# Minibinder mutations at the surface of endoribonuclease YoeB

Target, YoeB from Actinomycetota: MRLDYADRELERKCTDERYMQRKLGAQVAKALKLRITELRYATEMADLLAGTGRWEELSGDLSGKWSARLTANWRLVVRPGEGEAHAVIVVEIVDYHRR

Starting minibinder, 94 residues: SMEEYIKNLIQDLISLLEEEEDEDKVGDLFPLFAIIVRHIFKLGKGISVPNKSEKVFRYLKKLGKMFNKKYGDTIRVTIESKGDRVYFLVKRVQ

The two are predicted to dock like this:
Amino acid sequence: MRLDYADRELERKCTDERYMQRKLGAQVAKALKLRITELRYATEMADLLAGTGRWEELSGDLSGKWSARLTANWRLVVRPGEGEAHAVIVVEIVDYHRR
Amino acid sequence: SMEEYIKNLIQDLISLLEEEEDEDKVGDLFPLFAIIVRHIFKLGKGISVPNKSEKVFRYLKKLGKMFNKKYGDTIRVTIESKGDRVYFLVKRVQ
Repeated sequence: MRLDYADRELERKCTDERYMQRKLGAQVAKALKLRITELRYATEMADLLAGTGRWEELSGDLSGKWSARLTANWRLVVRPGEGEAHAVIVVEIVDYHRR
Repeated sequence: SMEEYIKNLIQDLISLLEEEEDEDKVGDLFPLFAIIVRHIFKLGKGISVPNKSEKVFRYLKKLGKMFNKKYGDTIRVTIESKGDRVYFLVKRVQ
């Protein structure tokens, strides 16, 4: 799928390897690169459910969003692009320990 | 074409597998492998690519075994080496 980003900070974290490693650390950055690669490999959101347990569709107030585990506490949050097939928007990279 | 797209994904996965020296971390690439297998299933025919190395072939077989353990009641993948090529055969279980 084609990737868009909710803001420039997210885009930089997802596309600039030096920046992502500096901001997220090497382990989280490695996991993020794999999740971004999975988004590129997929042609629709359901492809992400291909038996990993790392992607899940969110419910309730977060309905329409999807979350992937980066590490035990870090998550990547995305949503399908509106009006375009095969597009996904990166919404958030969050550390649950800093909530 | 969809076939060429899938071959490109397989080659990208093979490059990632070749760089991985720790066999215990091969499972980290299982999500990419599983997406590729589903694309091959939708294509409806087998795919072959050049065999990169014995290590990569072993890693691909490990990922195939993981896939079949999880999904083998519905879809099965077979990874075979023949000549200088690796074959991905995907079929519905009936």

The site on YoeB is mostly helical. It runs from K30 through L34, T37 and E38 to Y41, then continues past D47, L48 and A50 to a loop holding G51 and R54. The binder faces it mainly with helices 1 and 2.

All structures and binding effects here come from a prediction model, not from experiments. Each design adds one binder mutation to the parent sequence, meaning the best one so far.

## 1. K42A

Binder K42, in helix 2, forms salt bridges with target E44 and D47. The predicted effect of K42A is strongly unfavorable for binding. The model cannot place this variant reliably. Alanine removes a positive charge facing two acidic residues, which probably explains the loss.

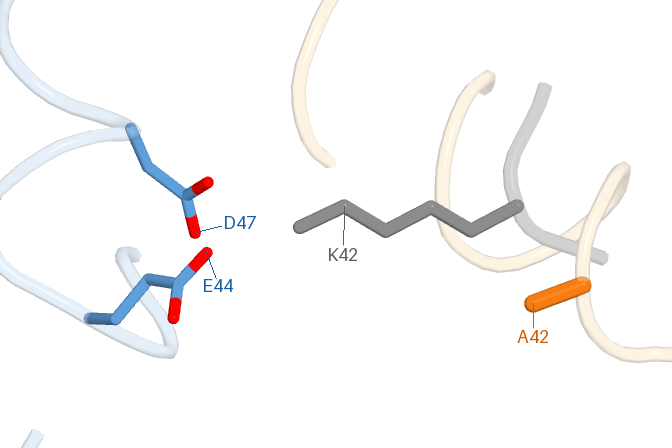
K42A beside target E44 and D47, with the old side chain gray, the new one orange and target residues blue. Only one of the repeated predictions is pictured each time, with dashes for its possible hydrogen bonds; some don't hold up in repeat predictions, and the text doesn't count them.

## 2. L32F

Binder L32, in helix 2, rests against target T37, E38 and Y41. With L32F, predicted binding goes down sharply. No dependable binding arrangement emerges, perhaps because a rigid aromatic ring is too bulky to sit against the target helix here.

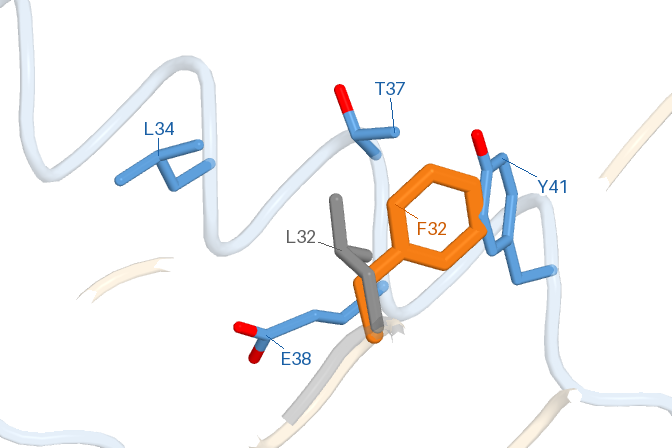
L32F overlaid on the parent's pose, with target L34, T37, E38 and Y41.

## 3. P31L

Binder P31, in helix 2, contacts target E38 and T52. According to the model, P31L likely enhances binding, and it joins the parent sequence.

Leucine reaches target E38, L48, A50 and G51, and binder I35 picks up target A42. Better filling of this patch, and possibly a more regular helix without proline, seem to outweigh the loss of hydrogen bonds from binder Y5 and L13 and of the bridge from binder K42 to target D47.

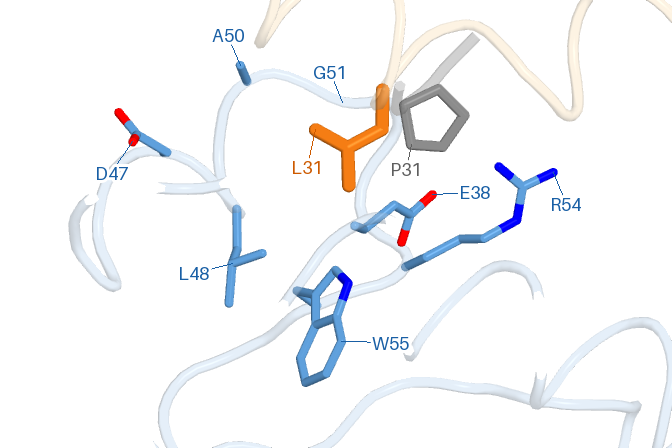
P31L among target E38, D47, L48, A50, G51, R54 and W55.

## 4. F30S

Binder F30, in helix 2, lies against target G51. Carrying F30S, the design is probably a weaker binder than the parent sequence. Serine only grazes target T52. Glycine leaves backbone exposed for a ring to cover, and a new hydrogen bond from binder K70 to that backbone apparently does not compensate.

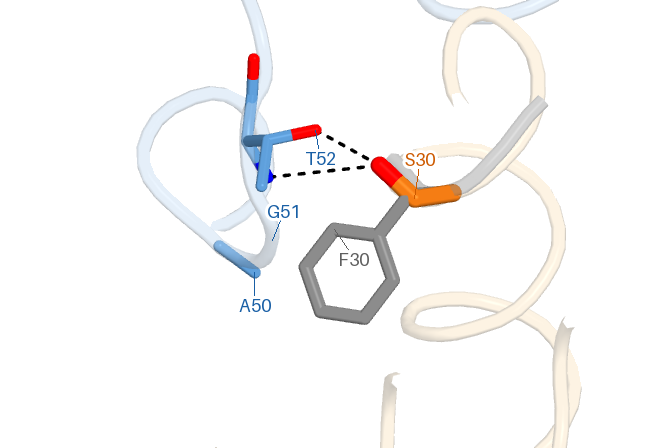
F30S near target A50, G51 and T52.

## 5. L32T

In the current parent, binder L32 touches target T37 and Y41. The computed effect of L32T is highly unfavorable for binding, and the model finds no convincing placement. Threonine is shorter, more polar and less suited to a helix, any of which could contribute.

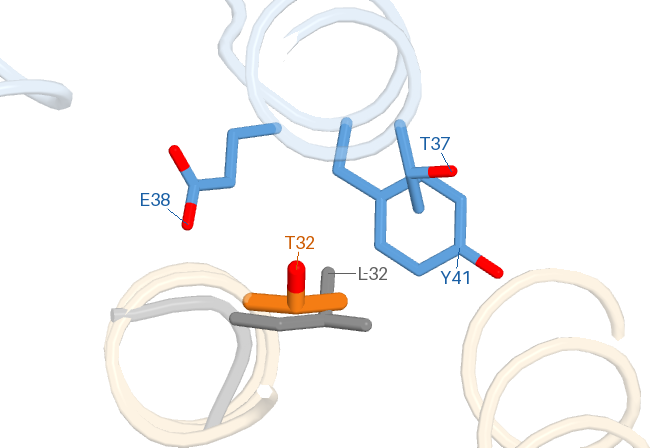
L32T with target T37, E38 and Y41.

## 6. L29Y

Binder L29, in helix 2, meets target L34. With L29Y, predicted binding goes up substantially, so the parent now carries P31L and L29Y.

Tyrosine keeps the same partner, and the gains appear in helix 1: binder Y5 and L16 settle against target Y41 and K33 respectively, and binder D12 bridges to target R40. Binder Y71 loses its packing against target A50. The larger ring may seat the binder so that helix 1 engages more closely.

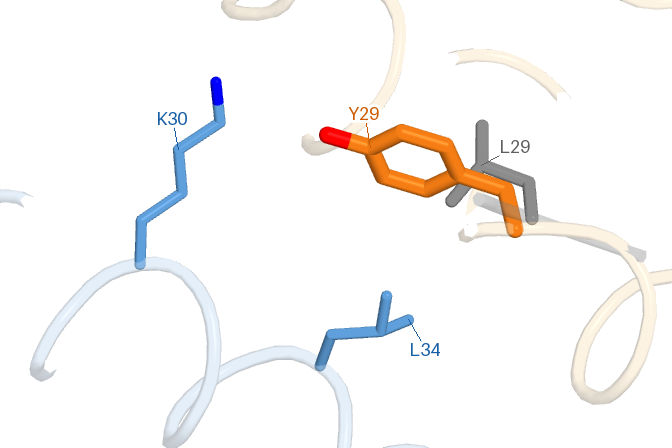
L29Y beside target K30 and L34.

## 7. F30S with Y29 present

Binder F30 still covers target G51 in the updated parent. The model suggests that F30S diminishes binding here too. Serine again only brushes target T52, while binder K70 gains a hydrogen bond to the backbone of target A50. A loss in both backgrounds supports a role for the ring.

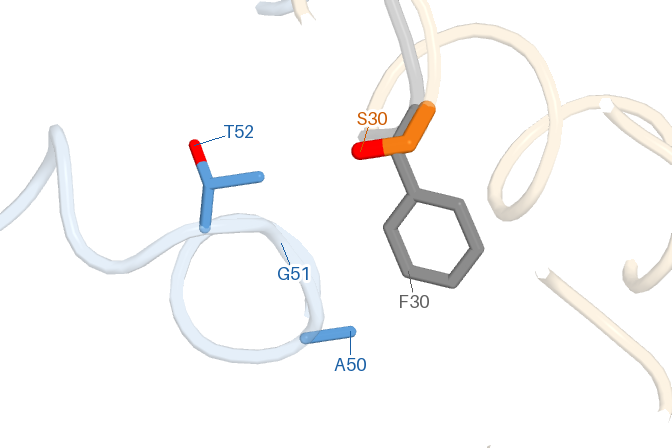
F30S with target A50, G51 and T52.

## 8. L32V

Binder L32 now sits against target L34, T37 and E38. With L32V, the design is predicted to be a much weaker binder than its parent.

Valine touches target T37, E38 and Y41 but misses L34, and binder Y5 and L16 lose packing contacts. Since valine is also nonpolar, the three substitutions together suggest that leucine's length and shape matter.

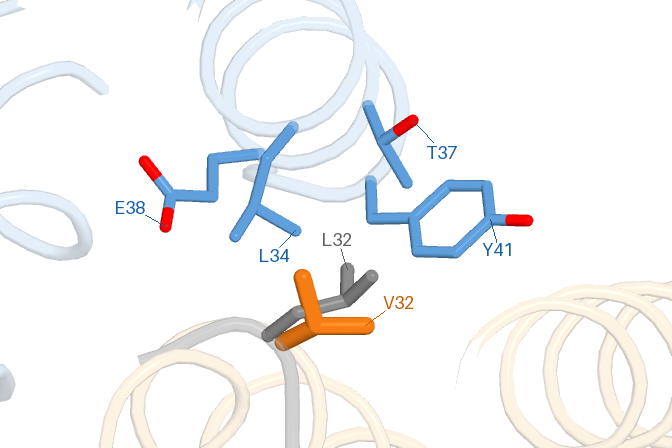
L32V among target L34, T37, E38 and Y41.

## 9. D28N

Binder D28, in helix 2, makes a salt bridge with target R54. The modelled effect of D28N is very unfavorable for binding.

Neutral asparagine makes only glancing contact with target L34, R35, E38 and R54. Binder L16 and L32 both lose target L34, and L16 also loses target K33. This wider loosening may matter more than the missing charge.

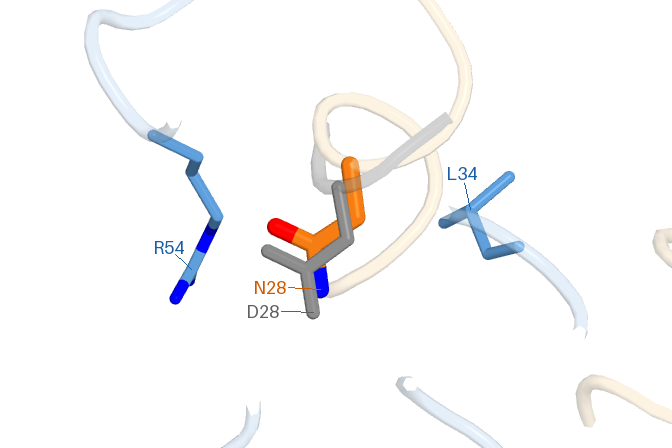
D28N with target L34 and R54.

## 10. L31F

Binder L31 nestles among target E38, L48, A50 and G51. With L31F, computed binding falls steeply.

The ring trades target A50 for D47. Binder D12 and D28 lose their salt bridges and I35 leaves target A42, although binder D28 gains a backbone hydrogen bond to target T52. The extra bulk probably nudges the binder out of position.

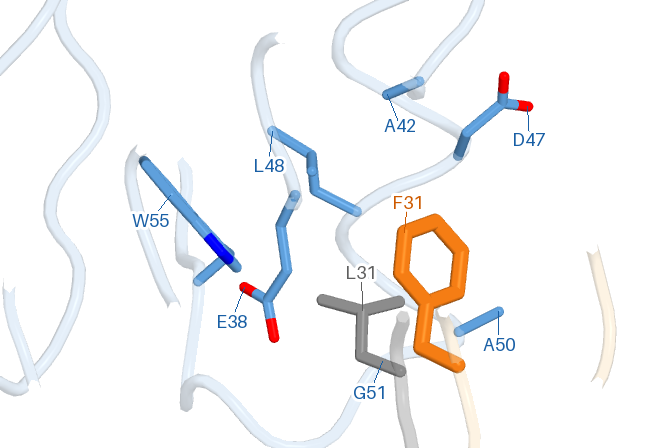
L31F among target E38, A42, D47, L48, A50, G51 and W55.

## 11. L31G

This mutation removes the same binder side chain from target E38, L48, A50 and G51. By the model's account, L31G likely diminishes binding a great deal.

Glycine scarcely reaches target E38 and G51. Nearby binder residues gain contacts, but D12 and L16 in helix 1 lose some. An unfilled space and a more flexible helix are plausible causes.

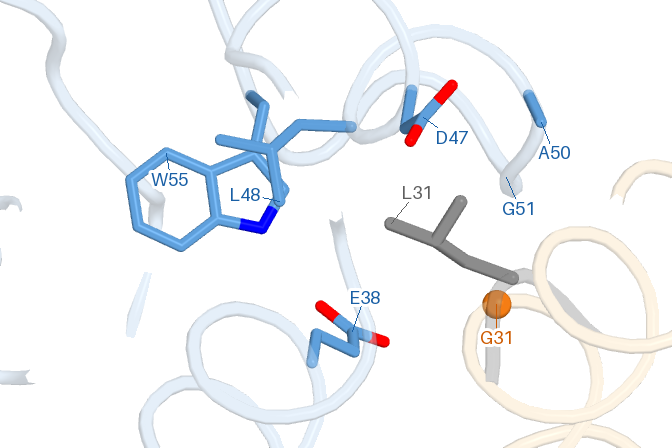
L31G among target E38, D47, L48, A50, G51 and W55.

## 12. Y29M

Binder Y29 leans on target L34. Carrying Y29M, the design is expected to bind more weakly than the parent sequence. Methionine retains that contact, but binder L16 loses target T37. A flexible chain may brace this region less well than a ring.

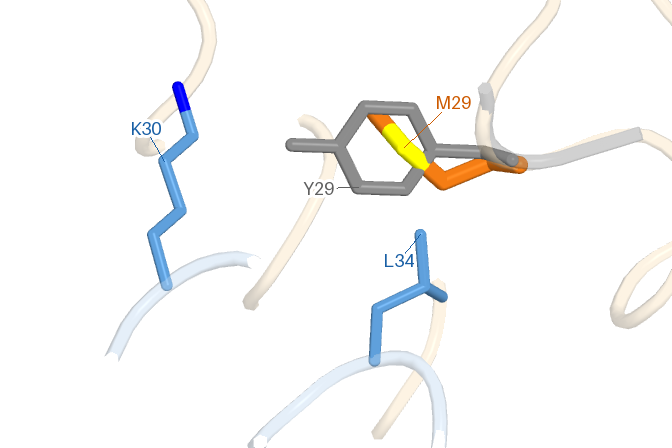
Y29M beside target K30 and L34.

## 13. R38Y

Binder R38, in helix 2, forms a salt bridge with target D47. The predicted effect of R38Y is unfavorable for binding. Tyrosine just skims target T43 and cannot replace the charge pairing. As with K42A, this acidic patch seems to prefer a positive partner.

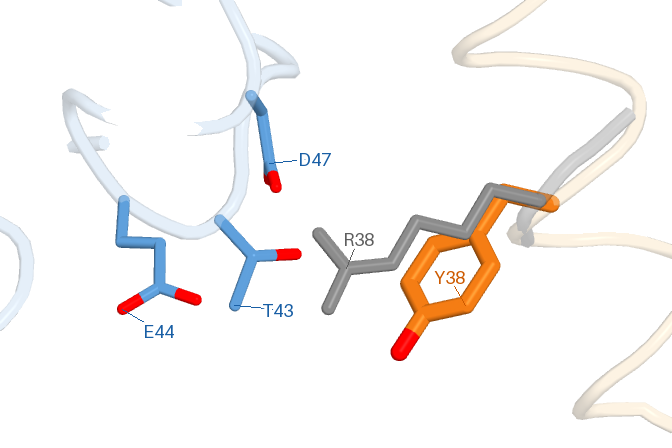
R38Y near target T43, E44 and D47.

## 14. E20L

Binder E20, in the loop after helix 1, pairs with target K30. With E20L, modelled binding drops a long way. Leucine finds no consistent partner, and binder L16 loses target K33 and L34. The salt bridge probably holds this end of the helix near the target.

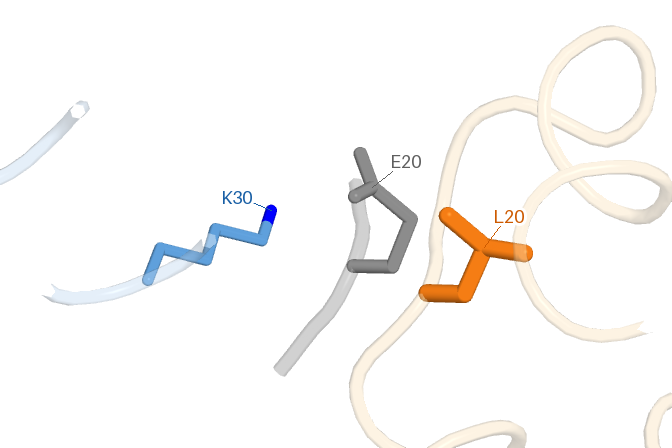
E20L with target K30.

## 15. L9A

Binder L9, in helix 1, contacts target Y41. The model indicates that L9A likely enhances binding, and it is carried forward with P31L and L29Y.

Alanine still touches target Y41 and no other contacts change, so they do not explain the gain. A small, helix-friendly residue may simply give the tyrosine more room.

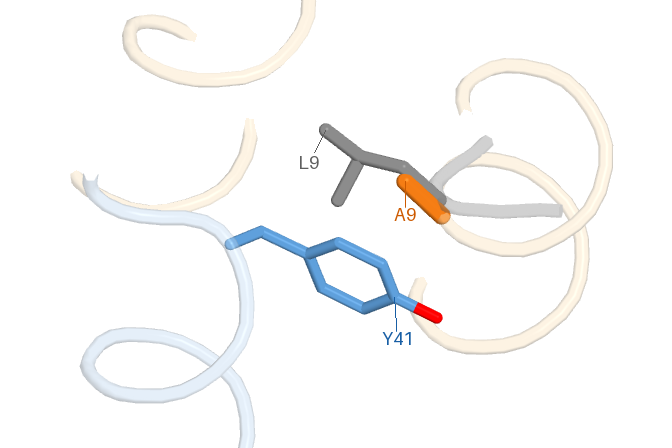
L9A beside target Y41.

## 16. K70I

Binder K70, in helix 3, hydrogen-bonds to the backbone of target A50. Carrying K70I, the design is predicted to bind about as well as the parent, which is retained. Isoleucine makes no lasting contact, and binder Y71 also loses its bond to target A50. These bonds apparently contribute little.

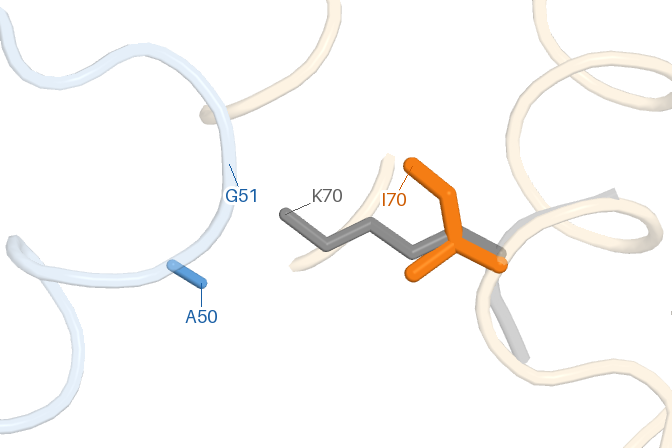
K70I near target A50 and G51.

## 17. D28W

Binder D28 still pairs with target R54. The computed effect of D28W is roughly neutral for binding, so aspartate stays.

Tryptophan only lightly touches target L34, R35, E38 and R54, so the salt bridge looks dispensable in this parent. Unlike D28N, this mutation preserves the surrounding contacts, which may explain the difference, though the two parents also differ by L9A.

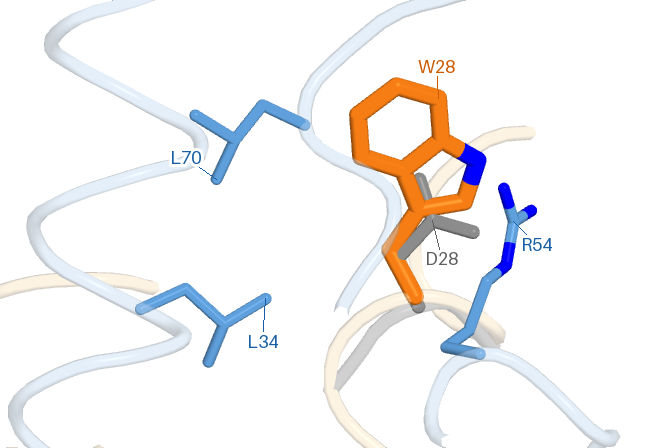
D28W with target L34, R54 and L70.

## 18. Y5F

Binder Y5, in helix 1, hydrogen-bonds to the backbone of target R40 and rests against target Y41. With Y5F, predicted binding stays about level, and the parent is unchanged. The ring keeps its contact, while binder N8 gains a backbone hydrogen bond to target Y41. The hydroxyl seems optional.

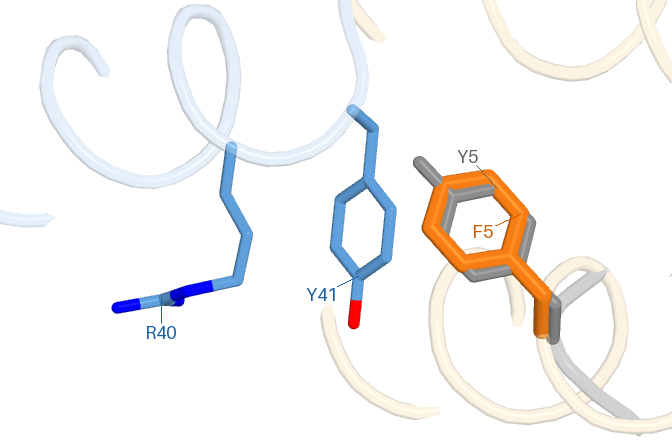
Y5F beside target R40 and Y41.

## The best design and what YoeB favors

Design 15, combining L9A, L29Y and P31L, is the best overall. It has a confidently modelled interface and is predicted to bind far better than the start.

Final sequence: SMEEYIKNAIQDLISLLEEEEDEDKVGDYFLLFAIIVRHIFKLGKGISVPNKSEKVFRYLKKLGKMFNKKYGDTIRVTIESKGDRVYFLVKRVQ

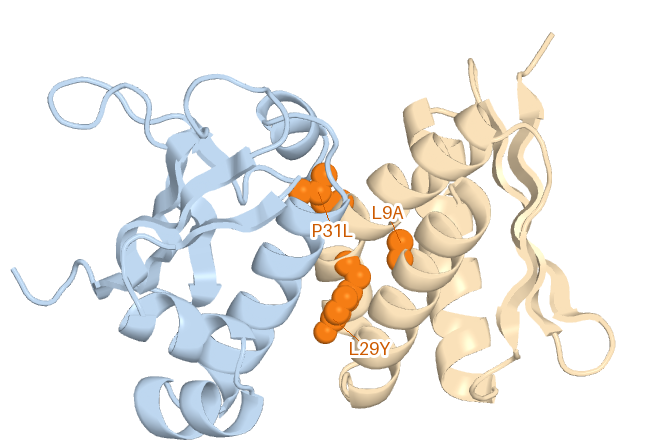
The final complex, with the target pale blue, the binder pale orange and side chains that differ from the start as orange spheres.

The predictions favor a closely fitted core on binder helix 2, with leucine at 31 for the patch around target L48 and leucine at 32 against target L34, T37 and E38. Avoid resizing either, since every larger or smaller replacement tried is costly. Aromatic residues do best alongside them, with binder Y29 on target L34 and binder F30 near target G51.

On binder helix 1, alanine is preferred to leucine at 9, facing target Y41. Binder L16 is never mutated, but its contacts with target K33 and L34 disappear in several poorly ranked designs and look worth preserving.

At the edges, the predictions favor keeping binder E20 opposite target K30, and binder R38 and K42 positive near target E44 and D47, although neither of those two shows a steady contact in the final model. Binder position 28 accepts aspartate or tryptophan, but asparagine is best avoided. The Y5 hydroxyl and the K70 hydrogen bond appear to be features the binder can spare.